Client: The target is the IPT/TIG domain of mouse nuclear factor of activated T-cells, cytoplasmic 4, and the binder is a nanobody.

Target sequence: PQVETYSPSACSVRGGEELVLTGSNFLPDSKVVFIERGPDGKLQWEEEAAVNRLQSSEVTLTLTIPEYSNKRVSRPVQVYFYVSNGRRKRSPTQSFKF

Starting nanobody: QVQLVESGGGLVQAGGSLRLSCAASGYSISDYVMGWFRQAPGKEREGVAAMYNVDGNTLYADSVKGRFTISRDKGKNTVYLQMDSLKPEDTATYYCAAWDILDDPEEYGQWGQGTQVTVSS

Predicted starting complex, target first:
């Protein structure tokens, strides 16, 4: 799968806002996963977003942005997300800020 | 698939500076991260700094924030670690690494041979 555009690119740490992706090769069971890693490459946070299948298509995914793990951050937190079509089939990551 | 070539290590007095370089070749993964790790004798290897190819974002270990700076050239194939205000505790073998953002670098990363940095008192 590929992500061409997405909106929004930032959200409060509480999440719950709608994110709309435009791209290609999205499937009915495509998943969207948010991640954060530290300077050593270790996983700090990972969450699968809830996809609204009724508002999604082969070129559009509509999803609810998950809640970030630390609600007490004092600065924007850089995280990344990707679309997965199953094992070994995933999009390049996209930048996102809480 | 990626080959990494480090340079710039050496012996320096406390308070001094060194600049490490790491040139990557053969890399084709769009979610490429390049970074620096270090390992002192008797200690586990630790992450020092990382730079994400996708957006240029940088992360640092707390022990080096404000003293070390990771950067890259225009082609994004070479990363640098500028090390200022060096302390004897920074003495270690420094490794360049490259990995996919979705992978654990200890399991799936590509690693250079390492370059020794020794900071004398």
């Amino acid at each position: 799968p590929q992500v061409e555009t997405y909106s929004p690119s930032a959200c409060s740490v509480r999440g719950g806002e709608e994110l709309v992706l435009t791209g290609s090769n999205f499937l009915p069971d495509s998943k969207v996963v948010f991640i954060e890693r530290g300077p050593d490459g270790k996983l700090q946070w990972e969450e699968e977003a809830a996809v609204n299948r009724l508002q999604s298509s082969e070129v559009t995914l509509t999803l609810t942005i998950p809640e970030y793990s630390n609600k007490r951050v004092s600065r924007p937190v850089q995280v990344y997300f990707y679309v997965s079509n199953g094992r070994r089939k995933r999009s390049p990551t996209q930048s996102f800020k809480f | 698939q990626v080959q990494l070539v480090e340079s710039g290590g050496g012996l320096v007095q406390a308070g001094g500076s060194l600049r490490l370089s790491c040139a990557a070749s053969g890399y084709s993964i769009s979610d490429y991260v390049m970074g620096w790790f270090r390992q002192a004798p008797g200690k586990e290897r630790e992450g020092v700094a990382a730079m994400y190819n996708v957006d240029g974002n940088t992360l640092y270990a707390d022990s080096v924030k404000g003293r070390f700076t990771i950067s890259r050239d225009k082609g994004k194939n070479t990363v640098y670690l500028q090390m200022d205000s060096l302390k004897p505790e920074d003495t270690a073998t420094y490794y360049c690494a490259a990995w996919d953002i979705l992978d654990d670098p200890e399991e799936y990363g590509q690693w250079g041979q390492g370059t020794q940095v020794t900071v004398s008192s």

Where is the site?

Consultant: It spans target strands carrying I35, R37, Y80 and Y82, and the loops around P39 and R90. Numbering runs sequentially along each chain, without an antibody scheme. Every structure and every gain, loss or tie here is computed, not measured.

Client: The starting nanobody is our first working design. In which direction do Y52F and L59P push binding?

Consultant: Nowhere much, by prediction, so neither is kept. In CDR2, F52 preserves the tyrosine's contact with target Y80 and adds R37, while P59 holds target P39 but loses G38. Binder D31 also lets go of target P92 and T93. Gains and losses may offset each other.

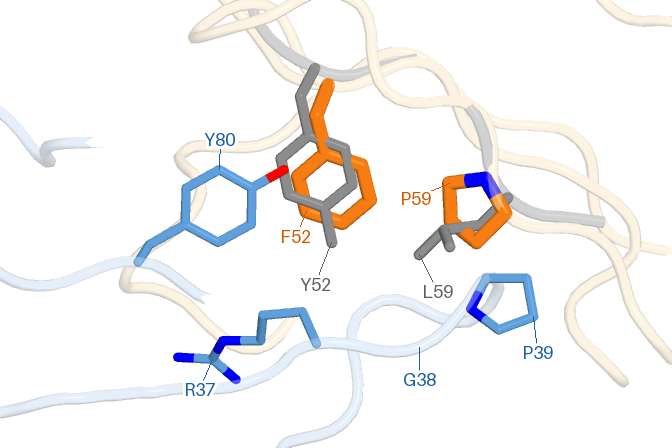
Y52F and L59P near target R37, G38, P39 and Y80, with old side chains gray, new ones orange and target residues blue. Throughout, dashed lines are the polar contacts of just the one model drawn; some don't hold up in repeat predictions, and the text doesn't count them.

Client: Does P105Y weaken or strengthen the association?

Consultant: It weakens it in the model, and is dropped. This CDR3 proline rests against target G41, whereas the variant has no reliable placement. A bulky tyrosine may fit poorly so near the target's backbone, or the loop may need proline's rigidity.

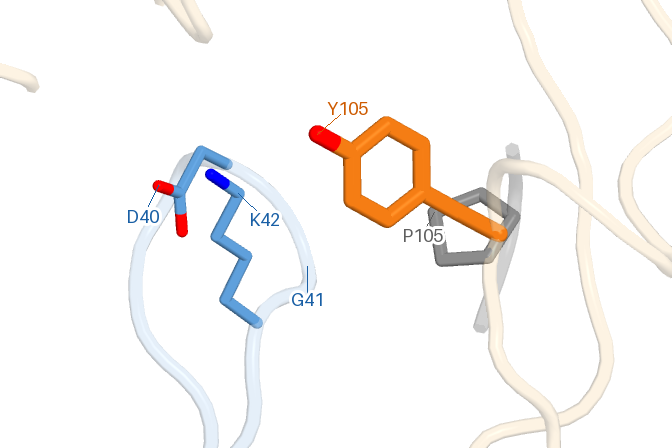
P105Y beside target D40, G41 and K42.

Client: What do D31V and L102D do to binding?

Consultant: They weaken predicted binding and leave the docking uncertain, so both are discarded. D31 in CDR1 hydrogen-bonds to target T93, which a valine side chain cannot do. L102 in CDR3 lies against target Y82, R90 and T93, where aspartate would replace hydrophobic surface with charge. Either could be responsible.

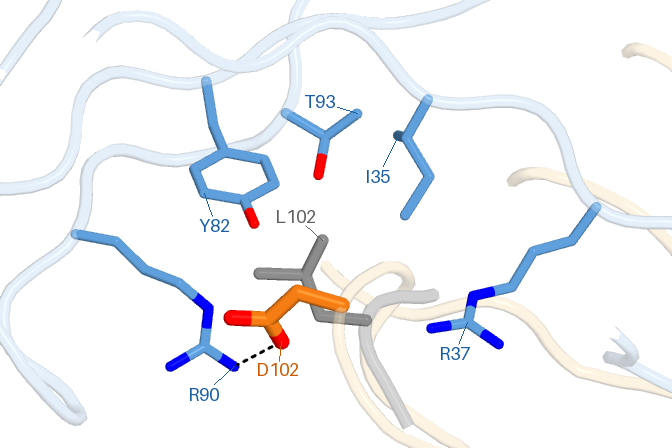
L102D among target R37, Y82, R90 and T93.

Client: Is the variant with D31N and D104Y a poorer binder than the working design?

Consultant: Yes, it is predicted to be poorer, and we leave it. Asparagine could still hydrogen-bond to target T93 but lacks the charge, and tyrosine cannot make CDR3 D104's salt bridge to target K42. Losing acids may hurt at this basic site, though no dependable structure shows how.

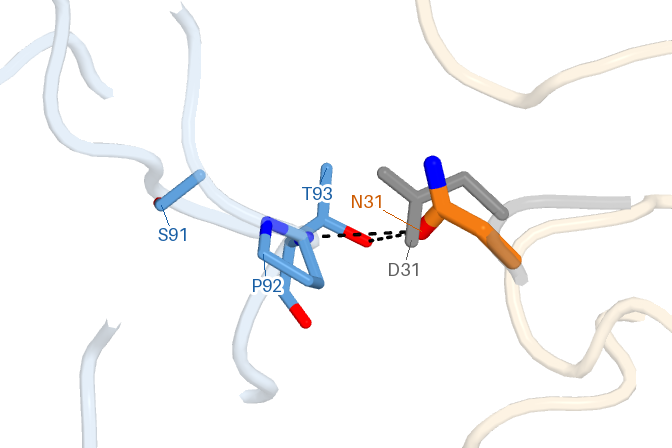
D31N near target S91, P92 and T93.

Client: Is it correct to say that L102V outperforms the working design?

Consultant: Yes, in the prediction, and it is carried forward. Valine keeps the backbone hydrogen bond to target R37 and the contact with Y82, but no longer reaches R90 or T93. Binder D31 gains a salt bridge to target R90, binder Y52 bonds to the target's R37 backbone, and binder V54 meets target T93. The shorter side chain may let its neighbours settle, although binder I101 loses target T93 and the bridge to target K42 disappears.

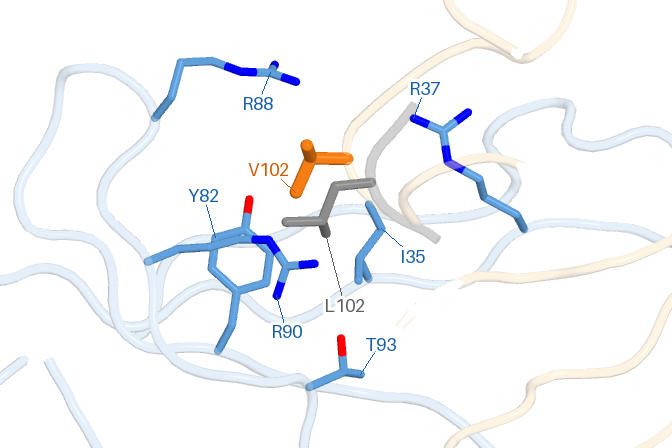
L102V among target R37, Y82, R90 and T93.

Client: After D100P and V102L, does the binder attach better than before?

Consultant: No, it is expected to attach less well, so V102 stays. Leucine regains target R90 and T93, but proline removes CDR3 D100's salt bridge to R90 and makes no lasting contact itself. Binder D31 loses its bridge too. Leaving that arginine without its acidic partners is a plausible cost, though the substitutions aren't separated.

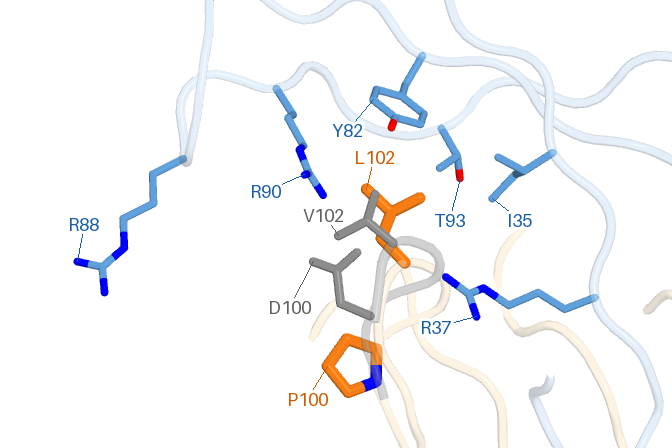
V102L and D100P near target Y82, R88, R90 and T93.

Client: In which direction do T58P and Y108R push binding?

Consultant: Upward, by prediction, and both join V102 in the working design. Position 58 in CDR2 has no stable target contact before or after. In CDR3, R108 comes near target R88, where tyrosine made no lasting contact, but like charges ordinarily repel. The contacts don't explain this gain.

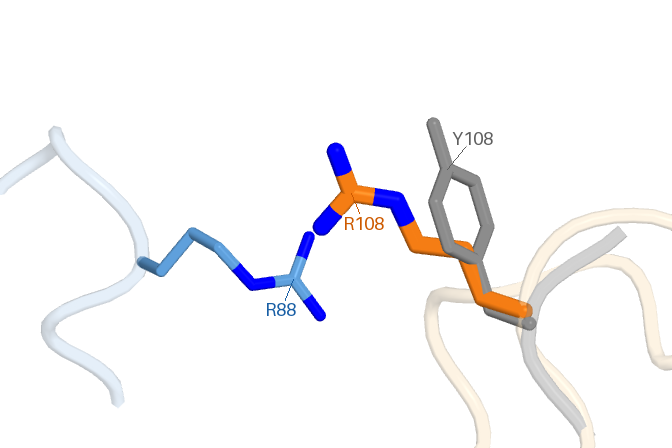
Y108R beside target R88.

Client: Does M34V weaken or strengthen the association?

Consultant: Neither, in the model, so M34 stays. Neither side chain at this CDR1 position engages the target, which probably explains the tolerance.

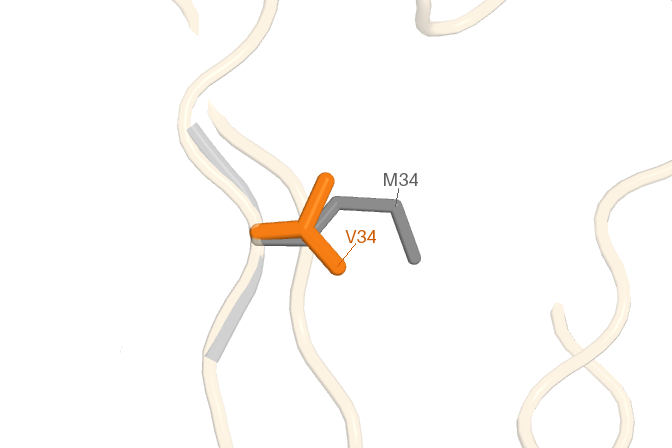
M34V, with no target residue close enough to draw.

Client: What do P58I and V102L do to binding?

Consultant: They weaken predicted binding sharply and are set aside. Position 58 remains off the interface, while leucine again reaches target R90 and T93. Despite some new contacts elsewhere, binder D31 loses its bridge to target R90 and binder Y52 its bond to the target's R37 backbone. Losing proline might loosen CDR2, but leucine could also contribute.

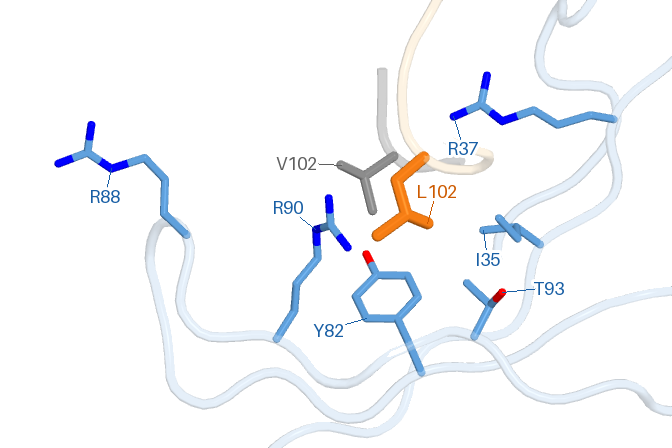
V102L among target Y82, R88, R90 and T93.

Client: Is the variant with Y52L and D104W a poorer binder than the working design?

Consultant: Yes, far poorer by prediction, with no trustworthy docking, so it goes no further. Leucine lacks the ring that Y52 lays on target Y80 and the hydroxyl available to the target's R37 backbone. D104 now only grazes target R37, but tryptophan there adds bulk and removes charge. Either change may be costly.

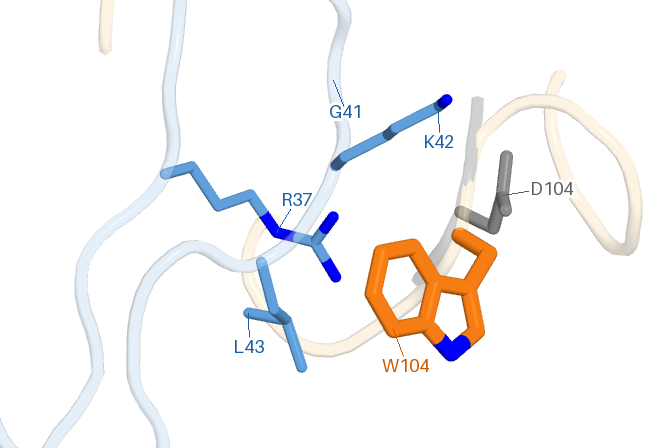
D104W near target R37, G41, K42 and L43.

Client: Is it correct to say that Y52K with P105L outperforms the working design?

Consultant: No, it is predicted to fall far short, and is dropped. Its placement is unresolved, but lysine would trade the ring against target Y80 for a positive charge near target R37. Leucine also replaces the proline on target G41, a position where tyrosine alone already hurts.

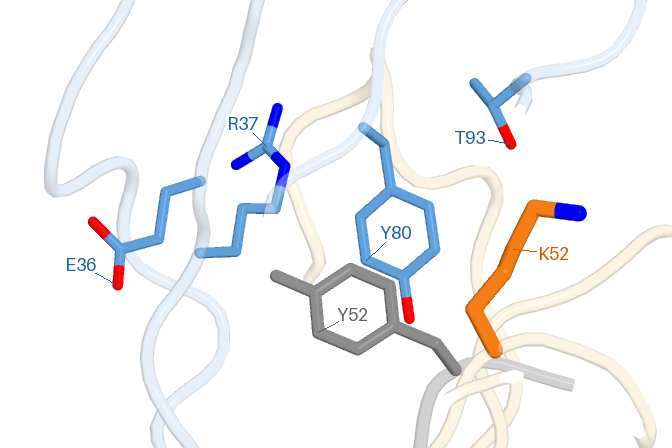
Y52K near target E36, R37, Y80 and T93.

Client: After N53M and V102L, does the binder attach better than before?

Consultant: Yes, it is expected to attach better, and both are kept alongside P58 and R108. Position 53 in CDR2 has no persistent target contact as either residue. Leucine retains target R37 and Y82 and adds R88 and R90, this time without T93. So valine isn't always preferable: the better size seems to depend on the surrounding residues, and methionine's share is unknown.

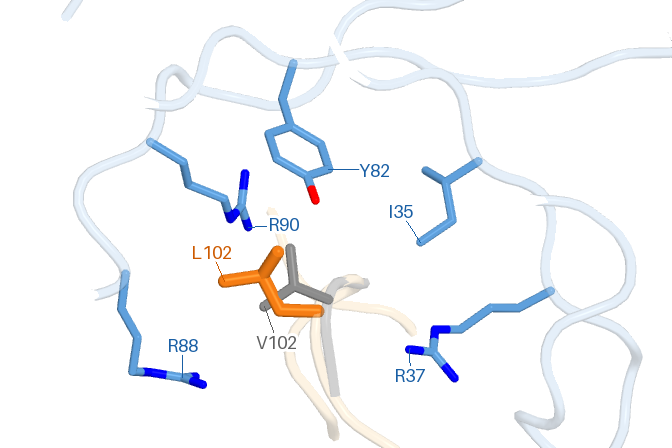
V102L among target R37, Y82, R88 and R90.

Client: In which direction do M53D and R108Y push binding?

Consultant: Steeply downward in the model, so M53 and R108 remain. R108 now lies against target R88 despite their shared charge, perhaps stacking as arginines can. M53 has no regular target contact, but aspartate could disturb CDR2. With no credible docking for the variant, the cause stays open.

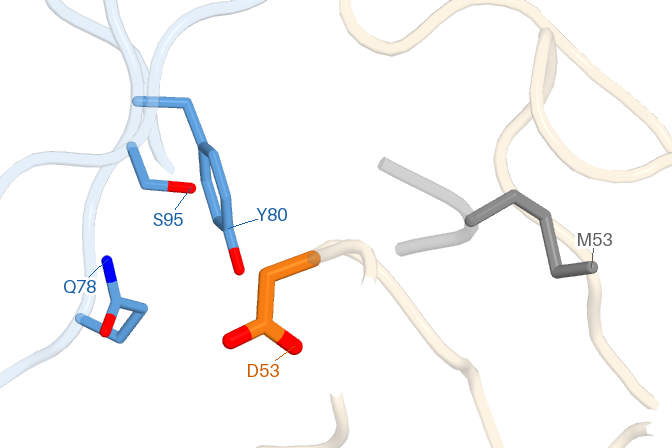
M53D, with the variant overlaid on the earlier design's pose, near target Q78, Y80 and S95.

Client: Do Y52F and W99F weaken or strengthen the association?

Consultant: Neither, by prediction, and the working design stands. F52 gives up the hydrogen bond to the target's R37 backbone but lies against R37 and Y80. In CDR3, F99 covers target G41 as tryptophan does. Both rounds with F52 are level, suggesting that the ring matters more than the hydroxyl.

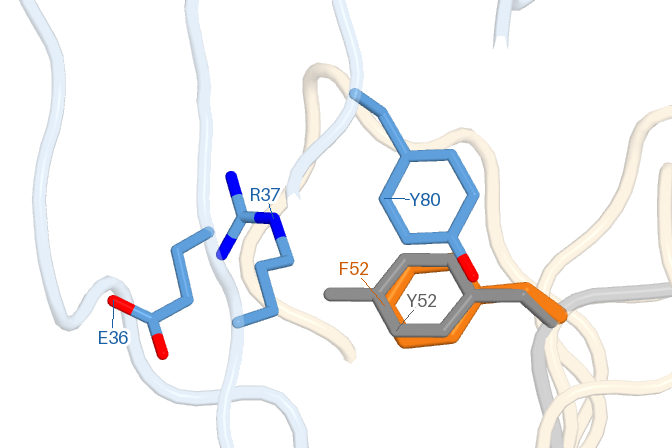
Y52F near target E36, R37 and Y80.

Client: What does D55V do to binding?

Consultant: It greatly weakens predicted binding and isn't kept. D55 in CDR2 touches target Y80 and hydrogen-bonds to both Y80 and S95. Valine's side chain cannot accept those bonds, which may be why no convincing complex emerges.

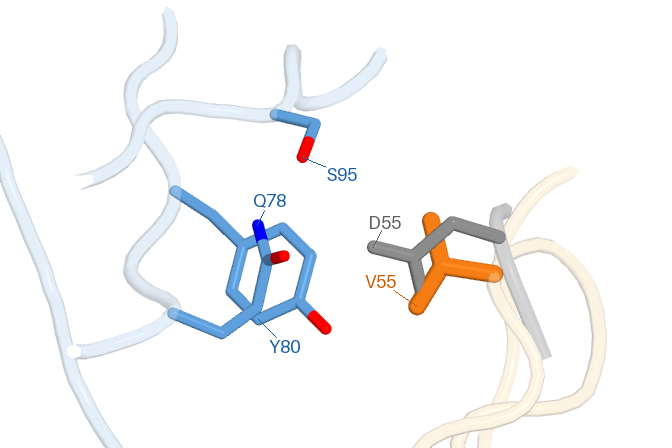
D55V beside target Q78, Y80 and S95.

Client: Is the D55N variant a poorer binder than the working design?

Consultant: Yes, much poorer in the model, again with uncertain docking, so D55 stays. Asparagine is similar in size and still polar, but swaps an accepting oxygen for a donor and loses the charge. Taken with valine, this suggests that the hydroxyls of target Y80 and S95 favor a carboxylate.

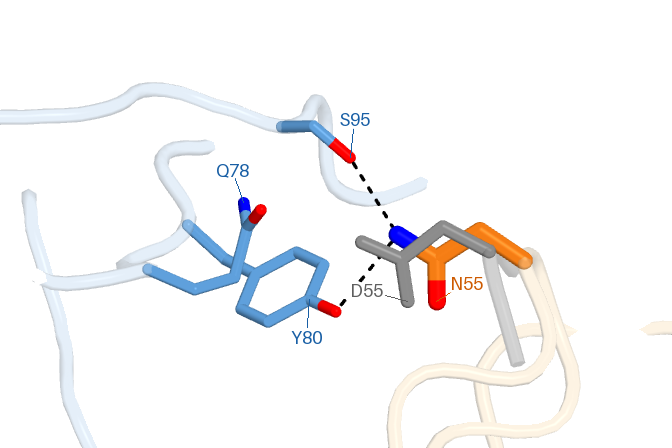
D55N beside target Q78, Y80 and S95.

Client: Is it correct to say that D103Y outperforms the working design?

Consultant: No, it is predicted to underperform, and is left out. D103 in CDR3 forms a salt bridge with target R88 and a backbone hydrogen bond to target R37. Tyrosine loses these and only brushes R37, while binder L102 slips off target R88. The acid probably helps hold this stretch in place.

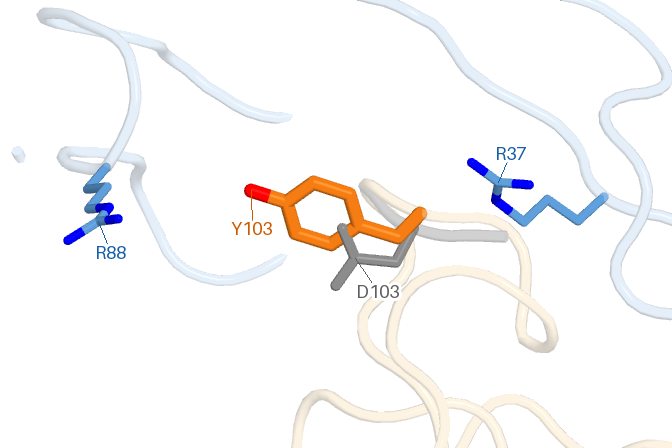
D103Y near target R37 and R88.

Client: After V54I and I101G, does the binder attach better than before?

Consultant: No, it is expected to attach far less well, so neither is kept. In CDR2, V54 sits against target Y80 and T93, while isoleucine only skims them and Q94. In CDR3, glycine keeps the backbone bond to target R37 but gives up I101's packing on target I35, Y80 and Y82. Binder D31 also loses its bonds to target R90 and T93, with a few new contacts elsewhere. Emptying that hydrophobic patch is a likely cost, though V54I may contribute.

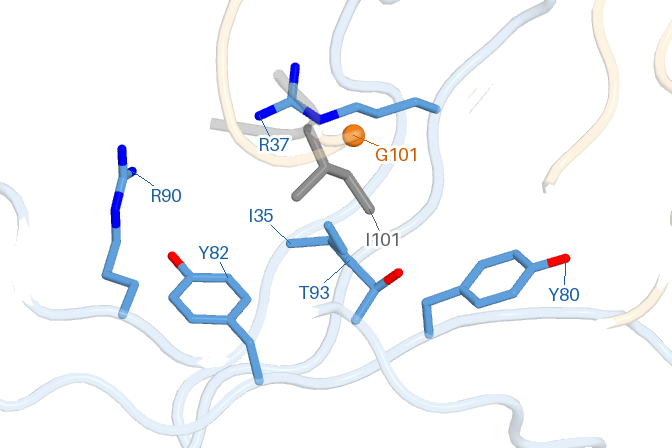
I101G among target I35, R37, Y80 and Y82.

Client: Which design comes out best overall?

Consultant: The one carrying N53M, T58P and Y108R, with leucine back at 102. It is predicted to bind far better than the start, with a confidently modelled interface. None of those substitutions appears alone, so their individual contributions are unknown.

Final nanobody: QVQLVESGGGLVQAGGSLRLSCAASGYSISDYVMGWFRQAPGKEREGVAAMYMVDGNPLYADSVKGRFTISRDKGKNTVYLQMDSLKPEDTATYYCAAWDILDDPEERGQWGQGTQVTVSS

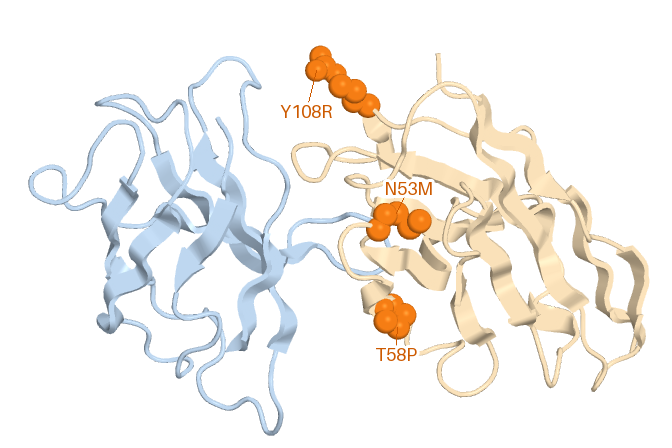
The whole final complex, with the target pale blue, the binder pale orange and side chains that differ from the start as orange spheres.

Client: What does this target want from a binder?

Consultant: The predictions favor acids in specific places: binder D55 at target Y80 and S95, D103 at target R88, and, less directly shown, D31 and D100 at target R90. They favor an aromatic ring at binder 52 against target Y80, and hydrophobic side chains at binder 101 and 102 over the target's I35, Y80 and Y82 patch, with the backbone of binder 101 to 103 bonding to target R37. Leucine or valine can serve at 102, depending on context. Over target G41, they favor binder P105, with tryptophan or phenylalanine at 99. Binder M53, P58 and R108 are worth keeping together, although contacts explain little of their benefit.

The clearest things to avoid are replacing binder D55, even with asparagine, and putting tyrosine at 103 or 105. Paired substitutions also caution against removing the ring at 52, the side chain at 101 or the acids facing target R90.